# Minibinder variants against a GXWXG domain-containing protein

The target was a GXWXG domain-containing protein from leotiomyceta.

Target sequence: MSSASEKYLALTQTKGKISPQTASDLFDQLPPIKPSQLLGSWIGGFVNTGHPTGPTLEEIQWVGKEFYSVDDVDPVIVSQDGQRASWGQWGRATLREMVYRGVLSTVMIYDDRPVFDHFRYVDENLVAGIMEGKAVEGGDFHFYLRR

Starting binder sequence: DEEEEAEEVERLLEEGEVVLEALPGGLGRLRFADADPRSMVHLIFRVERNRVRSSDDGPVEVKDPEEQREIVREAFERHPRRAREFLRRYRRRR

Modelled complex:
């Protein structure tokens, strides 16, 4: 595990508020990830930067994402009666590769909205993410996926 | 104060400046009427006891003024800081 990966893992375990700059600086040090590496079920979390998406994800009880194929992703899986269920209000998504912040890596593109989730590799069980786009107010939203 | 802010949201709903919607899973959503419906700039919150009739097919606008008042007041009681920030965003857009 690289130094950047160790620092990012520690970031995901921090209970207090973290500046967006600290989160983006660590994200920038992480290597790329390929679309095939995201396939399957992931448990979600987010970095507490004070972004308004955080409380929304808590309120809906967001628990992760499901990557069925490169062309079929359900980005918002919630806990409903103790079970994983599709939330659906932000629709489905598609995986591609894109240069973001100078690195070619996997992006998840929401099918019907101008919103992009950019991923970087942390380790085999942890992926770093940034959600950004013109429909995302409050700046970039830092999240992560675990398995 | 929270009561005064809730009354402002109620007036904005009456004027058509904001929209209140029922979402599946017992959720309410406040959004700006002129925002792109695909925008993620919303206040989303749980609504107690089926005050918001959820739909399996997606968002349903809540237009009844009494129902609107009850749901907005609940949002401010449960999430006063988030509801206040929603108003601040509205004011900044104007």

All structures and changes in binding described here were predicted by computation, and none was measured in an experiment.

## 1. R38L/P59V

Two replacements in the binder's loops, R38L/P59V, ranked lower than the starting design, which remained the parent (the best design so far). Binder R38 had rested against target R113 and hydrogen-bonded to it through the backbone, while binder P59 only grazed target Q89. The variant could not be placed reliably on the target. Leucine may have fitted poorly beside R113, or removing the proline may have loosened its loop, but these effects were not separated.

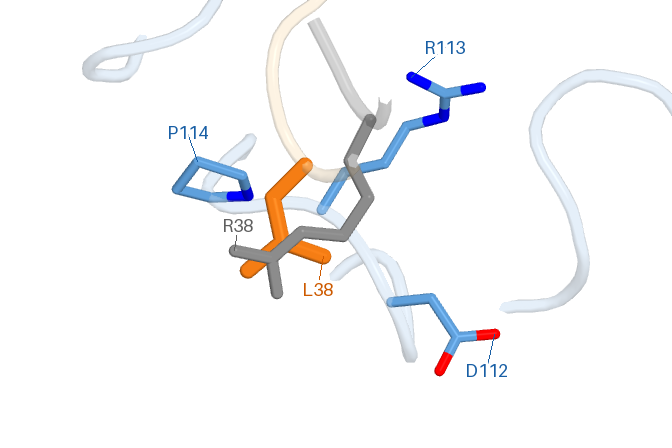
R38L near target D112, R113 and P114, with the old side chain in gray, the new one in orange and target residues in blue. Dashes in these pictures mark polar contacts in a single prediction; a bond that most other predictions lack is treated as absent in the text.

## 2. R82Q

R82Q, in the binder's third helix, was expected to reduce affinity and was dropped. The arginine had lain against target P55 and formed a hydrogen bond with T56, both in a target helix. With glutamine, the binding mode became uncertain. Glutamine can also donate hydrogen bonds, so arginine's greater reach or its charge may have been what mattered.

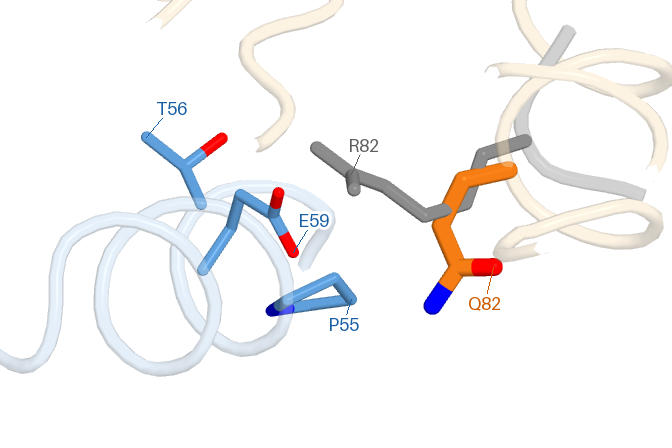
R82Q beside target P55, T56 and E59.

## 3. S39Y/R46N

S39Y/R46N ranked far lower, leaving the parent unchanged. Binder S39, in a loop, had only brushed target R113 and A135. Binder R46, in the third strand, had been much more involved, packing against target E59 and hydrogen-bonding with E59 and Q61. No dependable complex emerged for the variant. Asparagine was plausibly too short to maintain that network, although a bulky tyrosine at position 39 could also have interfered.

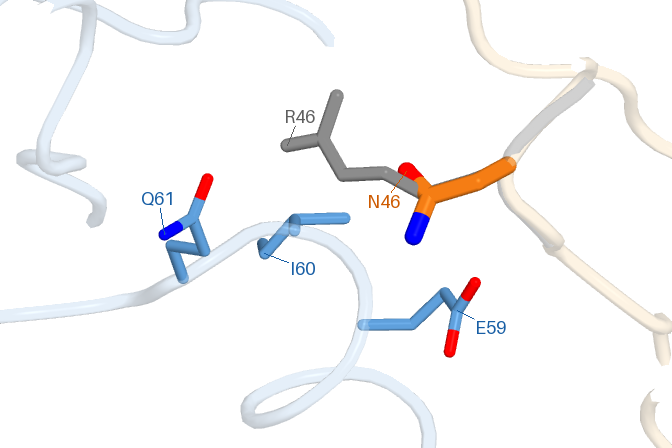
R46N laid onto the parent's pose, with target E59, I60 and Q61.

## 4. R89H/R93L

Replacing two arginines in the binder's third helix, R89H/R93L, was expected to reduce affinity sharply, and neither change was kept. In the parent, R89 had made only glancing contact with target P52, and R93 had no lasting partner on the target. The variant's placement was unresolved, and these sparse contacts did not explain so large a loss.

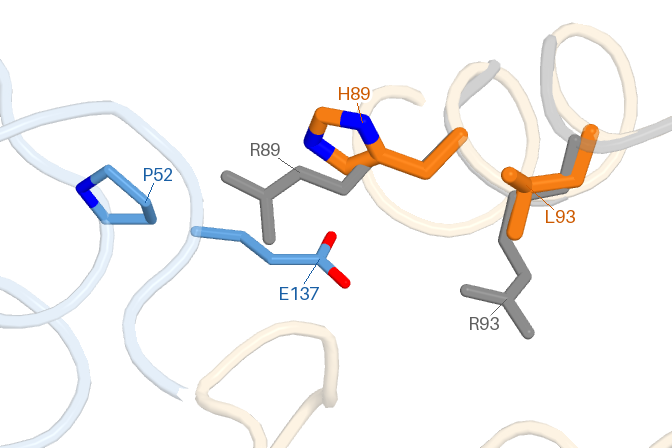
R89H/R93L superimposed on the parent's pose, with target P52 and E137.

## 5. P24Y/M40Y

The loop replacements P24Y/M40Y ranked far lower than the parent and were discarded. Binder M40 had nestled among target W90, Y110, R113, V115 and M131, with a main-chain hydrogen bond to A135. Binder P24 had merely skimmed target Q89. The variant had no trustworthy binding geometry. A rigid, polar-tipped ring may not have fitted the largely hydrophobic pocket that held the flexible methionine, though the loss of proline could have contributed.

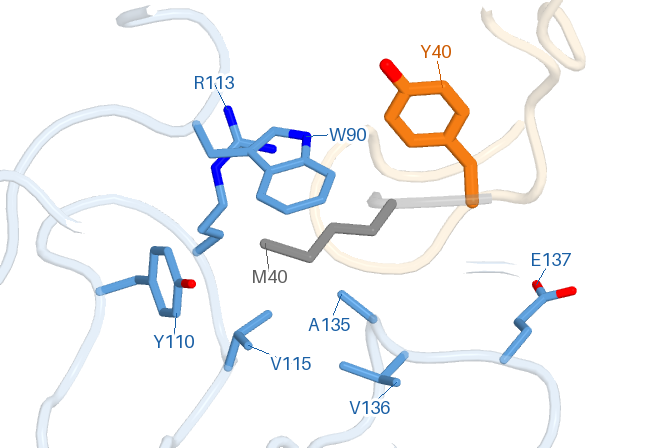
M40Y laid onto the parent's pose among target W90, Y110, R113, V115, A135, V136 and E137.

## 6. H42E

H42E, in a binder loop, was expected to enhance affinity, and this variant became the parent. Histidine had made no persistent contact with the target, whereas glutamate formed a hydrogen bond with target W90. A carboxylate is a good acceptor for the indole NH of tryptophan, which probably accounted for the gain. The improvement came despite the loss of the backbone hydrogen bond between binder R38 and target R113.

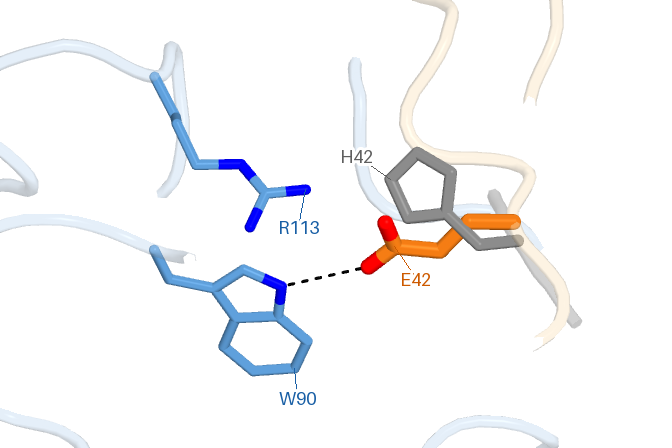
H42E with target W90 and R113.

## 7. R82L/R89E

With R82L/R89E in its third helix, the binder ranked far lower, so the H42E design stayed the parent. In that design, R82 still met target P55 and T56, and R89 now formed a salt bridge with target E137. The variant could not be positioned with any certainty. A leucine side chain cannot hydrogen-bond to T56, and glutamate would bring a negative charge toward E137, so either replacement could have done harm.

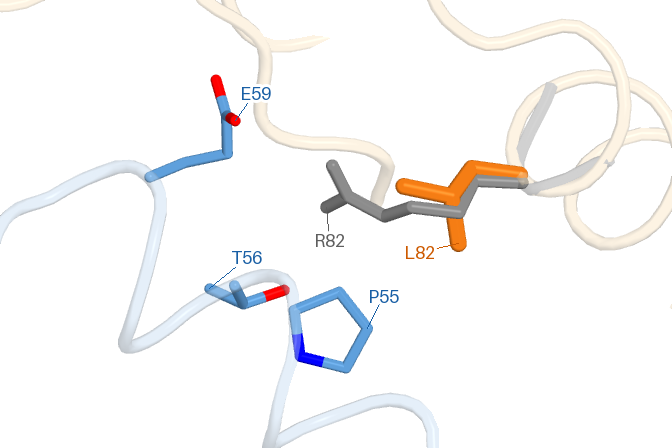
R82L overlaid on the parent's pose, with target P55, T56 and E59.

## 8. R89E

On its own, R89E was expected to reduce affinity greatly and was not retained. The parent's salt bridge from R89 to target E137 was no longer possible, and no convincing bound arrangement took its place. Repulsion between the two glutamates was the likely cause. This charge reversal was therefore enough for a large predicted loss, which left the contribution of R82L in step 7 unknown.

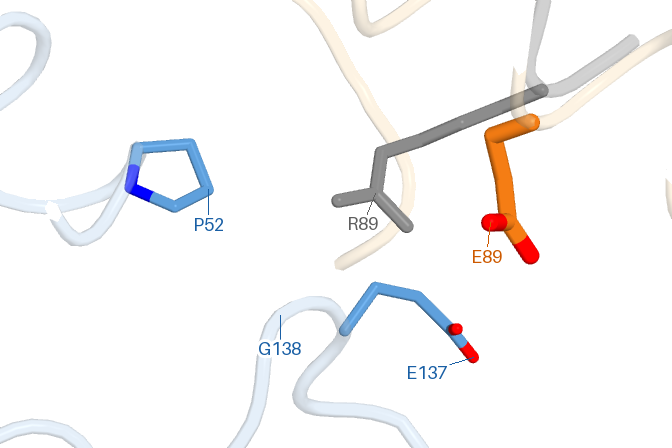
R89E near target P52, E137 and G138.

## 9. M40S/R82A

M40S/R82A ranked far lower and was set aside. In the parent, M40 had sat against target R113, V115, A135 and V136, while R82 engaged target P55 and T56. Shortening both side chains left the complex poorly defined. Serine probably underfilled the methionine pocket, and alanine lacks arginine's reach and hydrogen-bonding groups, but the loss could not be divided between them.

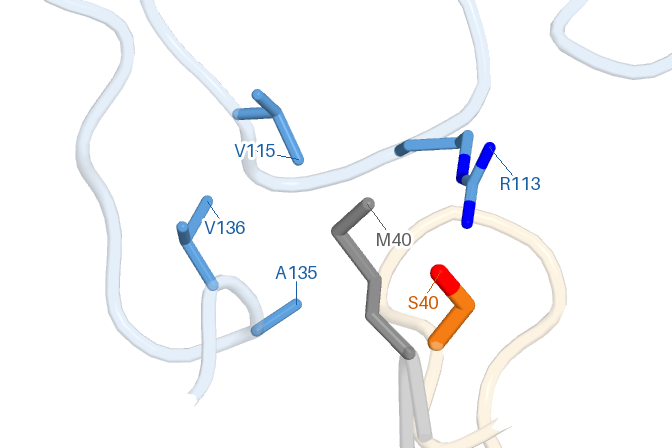
M40S laid onto the parent's pose, with target R113, V115, A135 and V136.

## 10. R89N

R89N ranked about level with the parent and was not carried forward. The salt bridge and packing between binder R89 and target E137 gave way to a hydrogen bond from asparagine. Elsewhere, binder R38 gained contact with target D112 and recovered its backbone hydrogen bond to R113. Together with step 8, this suggested that position 89 could do without a positive charge if it still offered E137 a suitable polar partner.

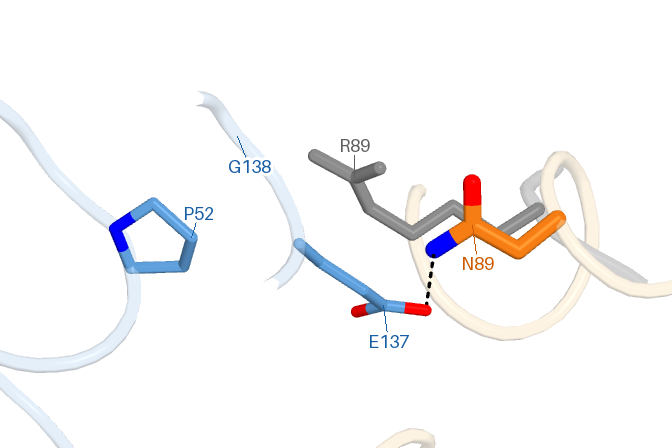
R89N with target P52, E137 and G138.

## 11. V41D

The loop replacement V41D was expected to leave affinity essentially unchanged, so the parent kept its valine. Binder V41 had leaned on target E137, and aspartate put a like charge close to that residue. Binder R38 also picked up contact with target D112. That contact may have offset the repulsion, or the loops may have been mobile enough to tolerate it.

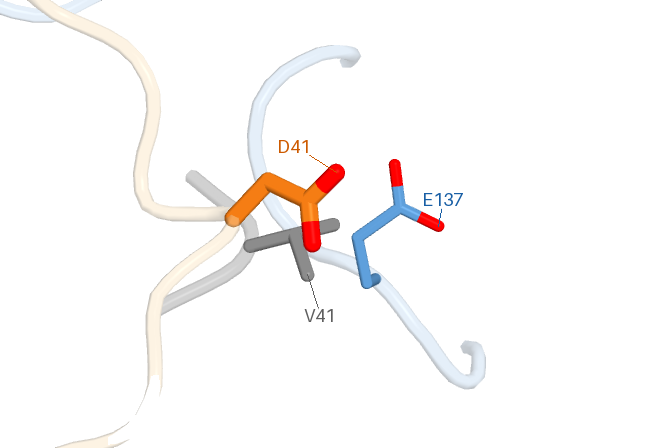
V41D next to target E137.

## 12. V41D/E85R

The combination V41D/E85R ranked higher, and both replacements passed into the new parent. Binder E85, in the third helix, had lacked a stable target contact. Arginine there reached target P52 and E137 and formed a salt bridge with the latter, while binder D41 made no consistent contact. In addition, binder L27 and R38 gained packing against target W87 and D112, respectively, and binder M40 lost touch with target V115.

Because V41D alone had been neutral, E85R probably supplied the gain by turning a like charge near E137 into a complementary one. It was not tried without D41, however.

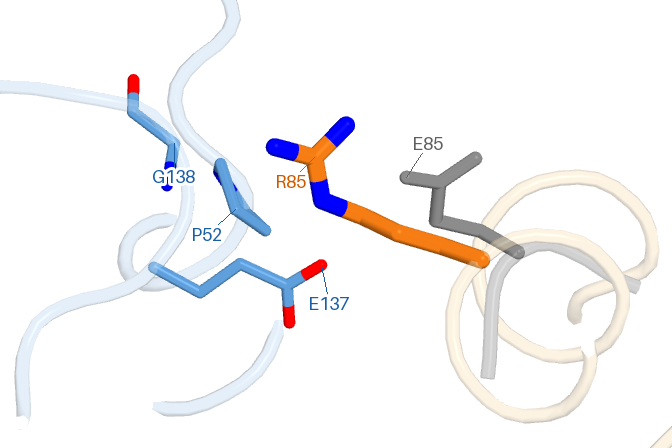
E85R beside target P52, E137 and G138.

## 13. L23Y/L27Y

L23Y/L27Y, in the binder's first and second strands, was expected to enhance affinity, and both tyrosines were carried forward. Where L23 had touched only target Q89, Y23 lay against W87 and Q89 and hydrogen-bonded to their backbone. Binder Y27 kept the leucine's contacts with target I60 and W87.

The rest of the interface shifted too. Binder M40 regained target V115 and M131 and its main-chain bond with A135. Meanwhile, binder R46 lost its bond to the backbone of target E59, and binder R85 lost its packing against target E137. The aromatic rings plausibly covered the surface around W87 better, but neither replacement was tested alone.

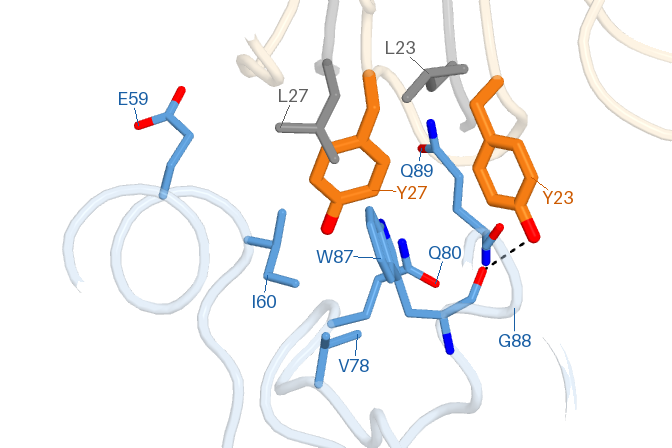
L23Y/L27Y with target E59, I60, V78, Q80, W87, G88 and Q89.

## 14. R38Y

R38Y ranked higher and gave the next parent. Binder R38 had contacted target R113 and hydrogen-bonded to the backbone of D112. Tyrosine gave up the D112 bond, preserved the packing and backbone hydrogen bond with R113, and extended onto target P114 and A135. Elsewhere, binder Y27 lost contact with target W87.

A broad ring appeared to suit the nonpolar proline and alanine, and removing a positive charge beside R113 may also have helped. Leucine had removed that charge in step 1 as well, but the accompanying P59V and the different parent prevented a direct comparison.

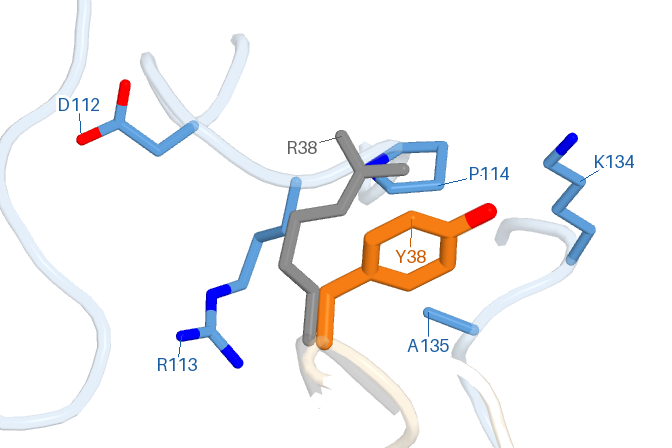
R38Y among target D112, R113, P114, K134 and A135.

## 15. Y23F/Y27D

Y23F/Y27D was expected to reduce affinity severely, so both tyrosines stayed. In the parent, Y23 had rested on target W87 and Q89, by then without its hydrogen bonds, and Y27 on target I60. No reliable complex was obtained for the variant. Phenylalanine retained the ring, whereas aspartate put a short, charged group at a hydrophobic contact. Y27D was thus the likelier cause on chemical grounds, although no variant isolated it.

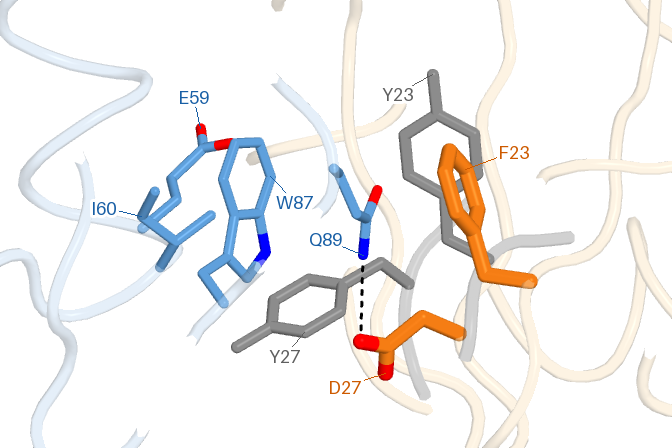
Y23F/Y27D with target E59, I60, W87 and Q89.

## Final design and target preferences

The best design was that of step 14, carrying L23Y/L27Y/R38Y/V41D/H42E/E85R. It ranked far higher than the starting design, and its interface was predicted with confidence.

Final binder sequence: DEEEEAEEVERLLEEGEVVLEAYPGGYGRLRFADADPYSMDELIFRVERNRVRSSDDGPVEVKDPEEQREIVREAFERHPRRARRFLRRYRRRR

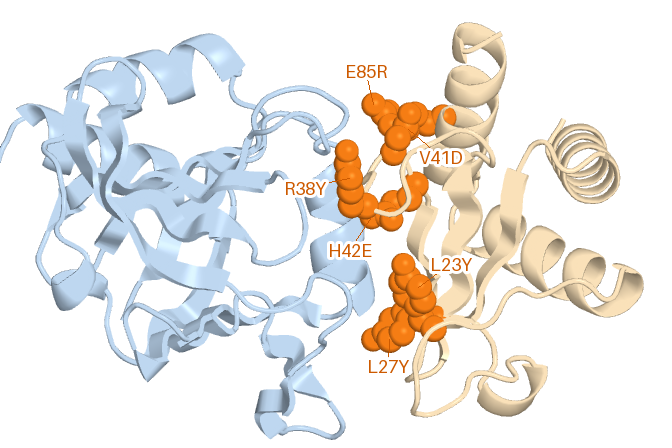
The whole final complex, with the target in pale blue, the binder in pale orange and side chains that differ from the start as orange spheres.

The predictions favored a binder with nonpolar and aromatic side chains over the target's loops and neighboring hydrophobic residues. Binder M40 occupied the pocket formed by target W90, V115, M131, A135 and V136. Tyrosine at binder position 38 covered target R113, P114 and A135, and the tyrosine pair at 23 and 27 covered target W87, Q89 and I60. Binder I44, never varied, lay against target T56 and W87.

Among the polar positions, the predictions favored arginines at 85 and 89 facing target E137, with asparagine tolerated at 89. They also favored keeping binder R82 against target P55 and T56, while binder R46 and the unvaried H79 held target E59. Glutamate was preferred to histidine at 42, although its bond to target W90 was not among the final contacts. Position 41 accepted either valine or aspartate.

The clearest changes to avoid were glutamate at binder position 89 and glutamine at 82, each predicted to weaken binding on its own. With the weaker evidence of paired replacements, the predictions also argued against a much smaller or bulkier residue at 40, a short side chain at 46, an acid at 27, and replacing R89 and R93 together.